A leucine at the very end of the target chain offers a binder both a greasy side chain and a backbone to pair with. The target is a DUF3828 domain-containing protein from Inquilinus, and the binder is a nanobody. All structures and binding effects here are computed, not measured.

Target: MRRLLPALLLAAGIGAAAPAEAAAPACPSTDIDAFLKAFIDDVAVQRAFTAQPLHDQYVDATADPEPRPVTQMLSEPALTFPVIPTRNERATLGLEQTWLERGDQRAVLRLAKPDTDLQLTYVFRKQGCWQLVERQDDSL

Starting nanobody: QLQLVESGGGLVQAGGSMRLSCAASGSISKDVMGWHRQAPGKQRELVAAIIGGDTSYDDSVKGRFTISRDNTKNTVYLQMNSLKVEDTAVYYCARGTVTSGPGGYWGQGTQVTVSS

Predicted starting complex, target first:
Amino acid sequence: MRRLLPALLLAAGIGAAAPAEAAAPACPSTDIDAFLKAFIDDVAVQRAFTAQPLHDQYVDATADPEPRPVTQMLSEPALTFPVIPTRNERATLGLEQTWLERGDQRAVLRLAKPDTDLQLTYVFRKQGCWQLVERQDDSL
Amino acid sequence: QLQLVESGGGLVQAGGSMRLSCAASGSISKDVMGWHRQAPGKQRELVAAIIGGDTSYDDSVKGRFTISRDNTKNTVYLQMNSLKVEDTAVYYCARGTVTSGPGGYWGQGTQVTVSS
Repeated sequence: MRRLLPALLLAAGIGAAAPAEAAAPACPSTDIDAFLKAFIDDVAVQRAFTAQPLHDQYVDATADPEPRPVTQMLSEPALTFPVIPTRNERATLGLEQTWLERGDQRAVLRLAKPDTDLQLTYVFRKQGCWQLVERQDDSL
Repeated sequence: QLQLVESGGGLVQAGGSMRLSCAASGSISKDVMGWHRQAPGKQRELVAAIIGGDTSYDDSVKGRFTISRDNTKNTVYLQMNSLKVEDTAVYYCARGTVTSGPGGYWGQGTQVTVSS
């Protein structure tokens, strides 16, 4: 005799709460400068637009007989975020941005502190949207 | 692999001083070295960095904290003066930036607790 009044309320309310399935953010921009700005500021954008596995290169300072570059492929959980220095870190370290390459399908960003060995390189490729595909830490 | 071991943390009253040490297993004389901290429920933040002869500081610690390096001991220091309760965190010594992968080496951290 009692009709299912709770079911009626569920149907009315649920339509506004879209599920967070595959909550990949939309492409921030196909322009590399605007993309980079959004990418630096938002870990969700970084997670969505960083290739996994990420091609990661660094210098092994303890290698014998001398420091040498090492390459590895990183995915979560070994790949951590942020993957690129935050605005605070860029300001604190005095990092300067330079585009070493800026094409339609590939861009190469350098972040470096002038007159020091601190140098980071980020390689982006465009497949619909920009994606970080390689990171290099050439600091000693 | 380069190894970094932090020491010198503990409990200190507000207004007090503390010196953190980071012993490296190899030469760090030319490396980017930094002190980072992470308070409960907050993101890790760069506090101080030393690159060659240059030092850099987060605004929240300028004038109170000093990073230095002793290359003969392969050790980085963080001298912390005029400590505040908000300086309470786990402090990490690191080679590289916060975003360095395995090329960025991190110690296990040392707890600093500043009581009022």

Numbering runs sequentially along each chain, without an antibody scheme. Initially, CDR1 meets that leucine, target Leu140, while framework Leu46 rests on the target helix bearing Glu89, Thr92 and Leu93. CDR2 reaches target Lys113, and CDR3 meets target Pro85, Arg135 and Asp137. This nanobody begins as the current lead.

Tyrosine in place of Gly96, with serine in place of Thr99, is expected to weaken binding. Tyr96 gains packing against target Pro85, Glu89 and Leu93, but position 99 gives up target Val83 through Pro85 and a backbone hydrogen bond to Arg135. The pose shifts and other CDR3 contacts disappear, probably outweighing the gain.

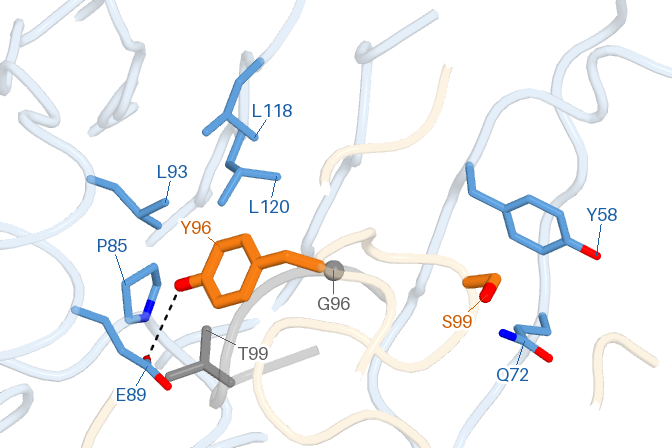
Binder positions 96 and 99 change to tyrosine and serine near target Tyr58, Pro85 and Leu93, with old side chains gray, new ones orange and target residues blue. These views use one predicted model apiece and draw its polar contacts as dashes; a bond that most other predictions lack is treated as absent in the text.

Consider isoleucine in place of Asp31, asparagine in place of Val98 and arginine in place of Pro102. Predicted affinity is essentially unchanged. Arg102 forms salt bridges with target Asp56 and Asp137 but approaches the like-charged Arg135. That repulsion, with lost contacts at binder positions 98 and 100, may cancel the benefit.

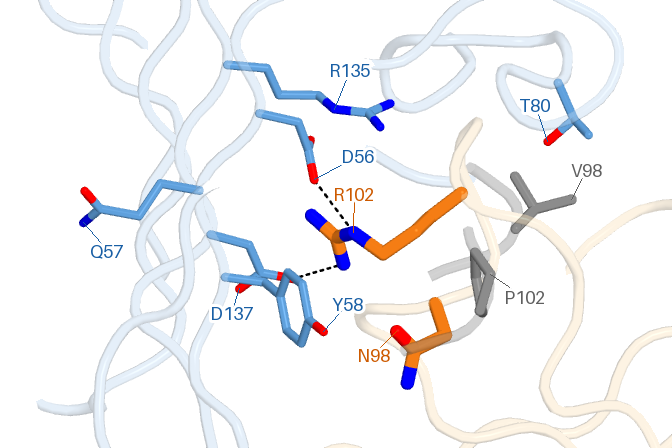
Binder substitutions Asn98 and Arg102 appear with target Asp56, Arg135 and Asp137.

Introduced into the current lead, arginine in place of Tyr57 and tyrosine in place of Gly101 produce a large predicted loss in binding. Both original residues only graze the target, and the mutant cannot be placed reliably. CDR3 may need glycine's flexibility or small size, but that is conjecture.

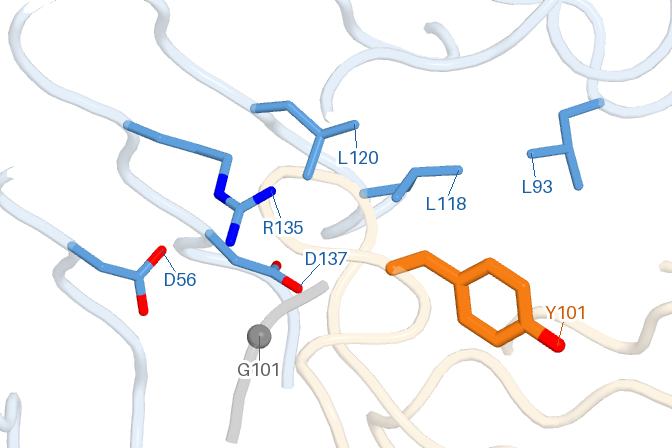
Binder substitution Tyr101 is overlaid on the earlier pose, with target Asp56, Arg135 and Asp137.

There is reason to expect that phenylalanine in place of Lys30, with isoleucine in place of Asp31, makes binding neither stronger nor weaker. Both lie against target Leu140, and Ile31 also reaches target Ala61. Elsewhere contacts are traded, with binder Val32 leaving target Leu118, which may offset the added nonpolar packing.

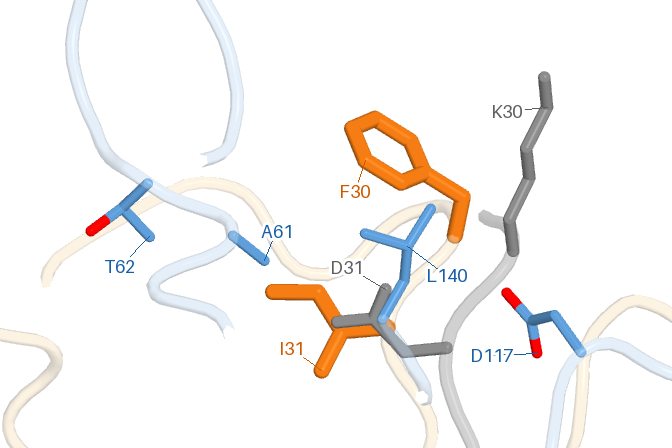
Binder substitutions Phe30 and Ile31 appear with target Ala61 and Leu140.

Assuming the binder acquires leucine in place of Asp31 and histidine in place of Ser56, the complex is predicted to be about as stable as before. Leu31 adds contact with target Ala61, while His56 forfeits serine's hydrogen bond to the target's Thr92 backbone, plausibly an even exchange.

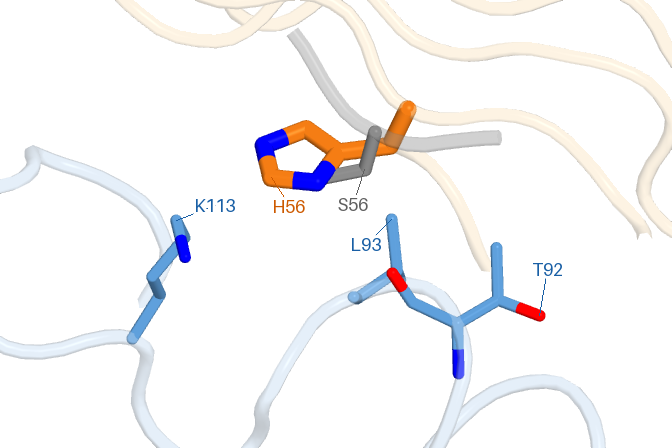
Binder substitution His56 is shown with target Thr92, Leu93 and Lys113.

In this model, tyrosine in place of Ile51 and isoleucine in place of Pro102 appear to leave the nanobody worse at binding. Position 51 trades target Lys113 for Leu118, and position 102 trades target Leu74 for Tyr58. The pose shifts, perhaps to accommodate the larger ring, though neither substitution is tested alone.

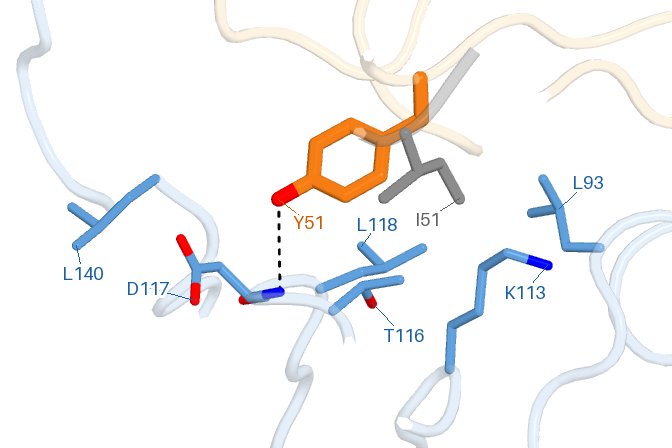
Binder substitution Tyr51 is shown with target Lys113, Thr116 and Leu118.

Leucine in place of Asp31, asparagine in place of Ser56 and tyrosine in place of Gly96 are expected to improve binding. Where glycine made no steady contact, Tyr96 covers target Glu89 and Leu93 and hydrogen-bonds to the glutamate. Leu31 stays on target Leu140. In a shifted pose, target Lys113 gains a hydrogen bond with binder Asn56 and a salt bridge with binder Asp54. Tyr96 also featured in the first mutant, so its companions seem to matter. This mutant becomes the current lead.

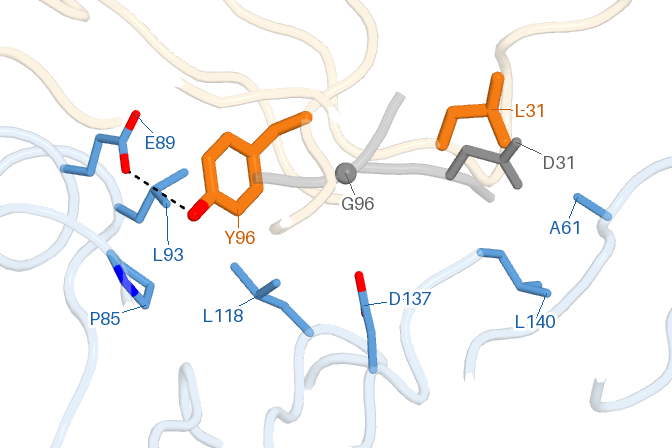
Binder substitutions Leu31 and Tyr96 appear with target Glu89, Leu93 and Leu140.

Consider leucine in place of Thr97 and serine in place of Thr99. Relative to the current lead, predicted affinity rises. Both positions only brush the target, before and after, so the effect may be indirect: binder Val32 regains its backbone pairing with target Leu140, and binder Arg95 exchanges a bond to that residue's backbone for one to target Val59. Unlike in the first mutant, Thr99 has little packing left to lose. Both substitutions are kept.

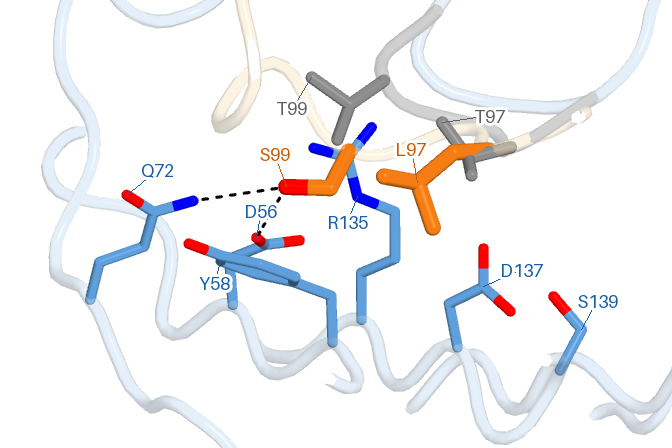
Binder substitutions Leu97 and Ser99 appear with target Arg135, Asp137 and Ser139.

Introduced into the current lead, valine in place of Ile51 and alanine in place of Tyr57 produce a computed gain in binding. The smaller Val51 retains target Lys113, Thr116 and Leu118 and adds Leu93, while position 57 remains peripheral. Binder Asn56 switches its hydrogen bonding from target Lys113 to the backbone of Ala91 and Thr92. Trimming CDR2 may let it settle against the helix, and both substitutions carry forward.

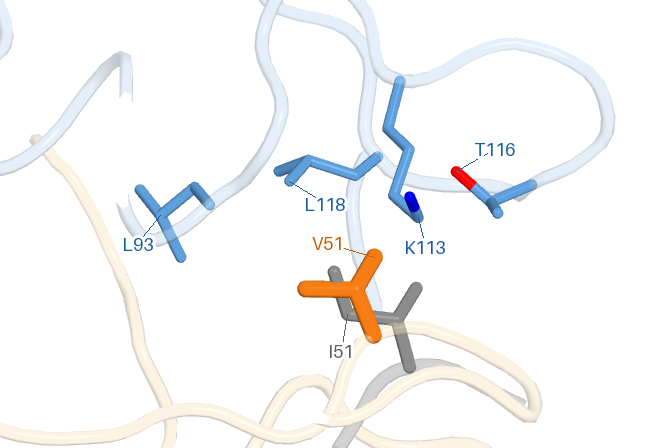
Binder substitution Val51 is shown with target Leu93, Lys113, Thr116 and Leu118.

There is reason to expect that phenylalanine in place of Lys30, with leucine in place of Ala57, makes binding much weaker. Phe30 meets target Leu140, but binder Val51 and Asn56 lose their new helix contacts, a likely cost. Leu57 itself only skims target Thr92, and earlier leads carried a larger tyrosine here, so bulk alone is no explanation.

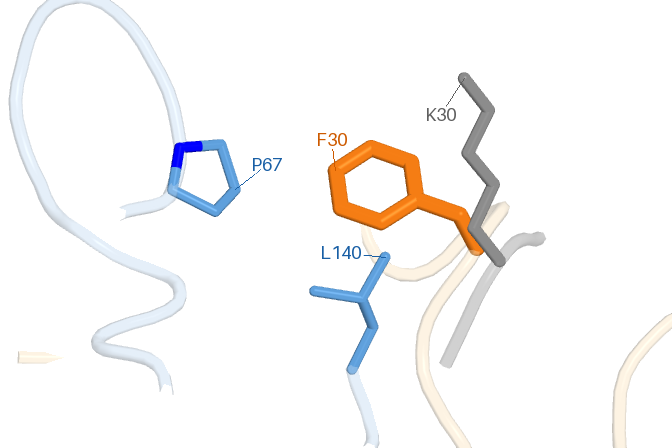
Binder substitution Phe30 is shown with target Pro67 and Leu140.

Assuming the binder acquires aspartate in place of both Asn56 and Ser99, plus lysine in place of Ser100, the modelled complex is far less stable. Binder Asp56 pairs with target Lys113, but the bonds to the helix backbone vanish, as does binder Asp54's salt bridge. Lys100 pairs with target Asp137 while nearing the positive Arg135, and Asp99 hardly engages. The pose shifts, and the new charge pairs apparently cannot repay the losses.

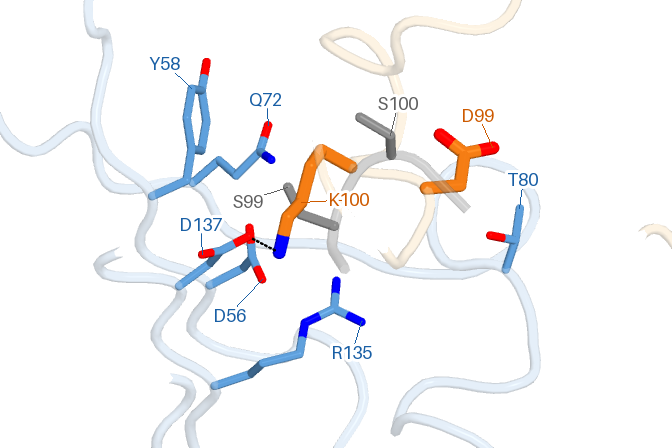
Binder substitutions Asp99 and Lys100 appear with target Thr80, Arg135 and Asp137.

In this model, phenylalanine in place of both Leu31 and Ser99 appears to leave the nanobody much worse at binding. Phe31 adds target Ala61, and Phe99 engages target Pro85 and Arg135. However, binder Val98 loses target Pro85, Leu120 and its backbone hydrogen bond to Asp137, suggesting that a ring displaces a more useful neighbour.

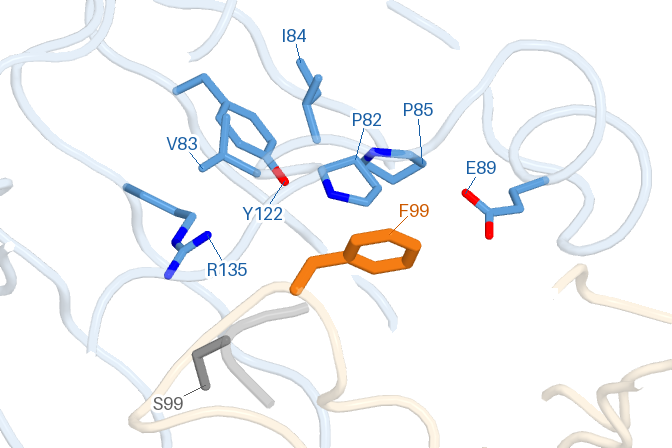
Binder substitution Phe99 is shown with target Pro85, Tyr122 and Arg135.

Phenylalanine in place of Tyr96, with isoleucine in place of Leu97, is expected to weaken binding. Phe96 keeps target Leu93 and adds Leu118, while Ile97 stays marginal. The contacts do not explain the loss, which could reflect either the missing hydroxyl or branching close to the loop's backbone.

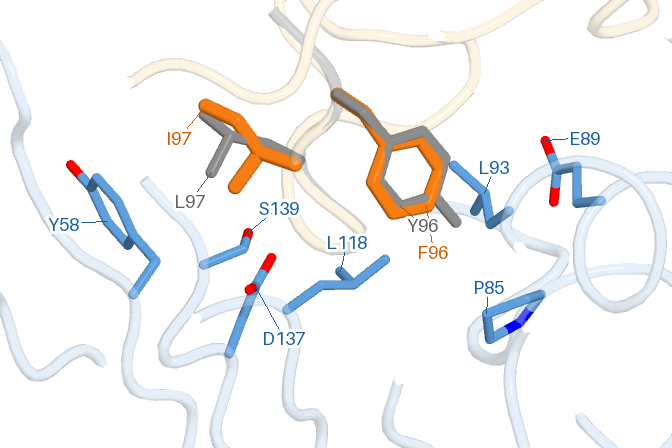
Binder substitutions Phe96 and Ile97 appear with target Leu93, Leu118 and Asp137.

Consider tyrosine in place of Ala57 and arginine in place of Tyr96. Predicted affinity falls. Tyr57 makes little contact, while Arg96 leaves target Leu93 for Tyr58, the Val59 backbone and a salt bridge with Asp137. As the pose shifts, binder Val32 loses target Leu118 and binder Val51 loses Leu93. That nonpolar packing seems worth more than the polar contacts gained.

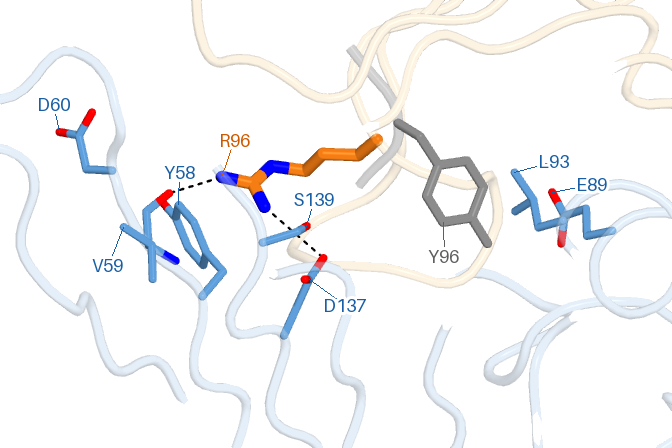
Binder substitution Arg96 is shown with target Tyr58, Val59, Leu93 and Asp137.

Introduced into the current lead, lysine in place of Leu97 and proline in place of Ser100 produce no clear change in predicted binding. Lys97 bonds with target Asp137 and Ser139, and Pro100 reaches target Gln72 and Leu74. Meanwhile binder Val32 and Arg95 lose hydrogen bonds to the target backbone, which may balance the gains.

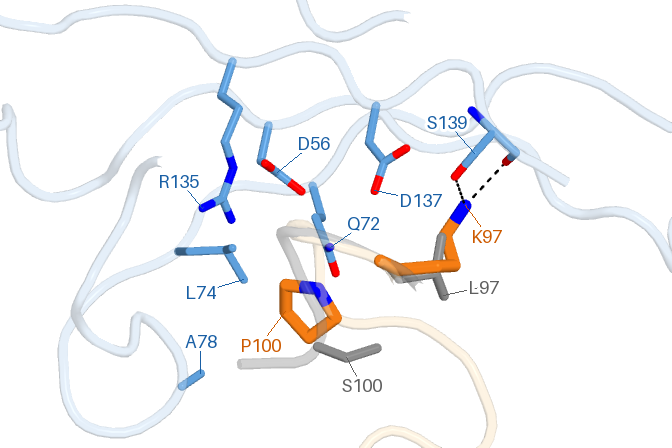
Binder substitutions Lys97 and Pro100 appear with target Gln72, Leu74, Asp137 and Ser139.

The best design is therefore the lead carrying Leu31, Val51, Asn56, Ala57, Tyr96, Leu97 and Ser99. It is predicted to bind far better than the start, with a confidently modelled interface.

Final nanobody: QLQLVESGGGLVQAGGSMRLSCAASGSISKLVMGWHRQAPGKQRELVAAIVGGDTNADDSVKGRFTISRDNTKNTVYLQMNSLKVEDTAVYYCARYLVSSGPGGYWGQGTQVTVSS

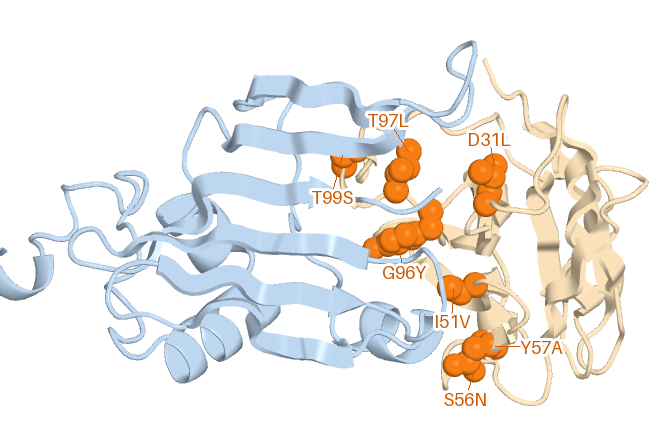
The final complex shows the target in pale blue and the binder in pale orange, with substituted side chains as orange spheres.

For this target, the predictions favor nonpolar cover of its leucines: binder Leu31 on Leu140, binder Val32 and Val51 on Leu118, and binder Leu46, Val51 and Tyr96 on Leu93. They also favor binder Val98 against target Pro85 and Leu120. Polar support comes from binder Asn56 and Arg95 bonding to the target backbone, and binder Asp54 pairing with target Lys113. Small residues at binder positions 57 and 99 suit this arrangement, although substitutions made together share the credit.

The predictions discourage combinations that put aromatic rings at binder positions 51, 99 or 101, replace Tyr96, or sacrifice established contacts for salt bridges to target Asp137, which has the positive Arg135 close by.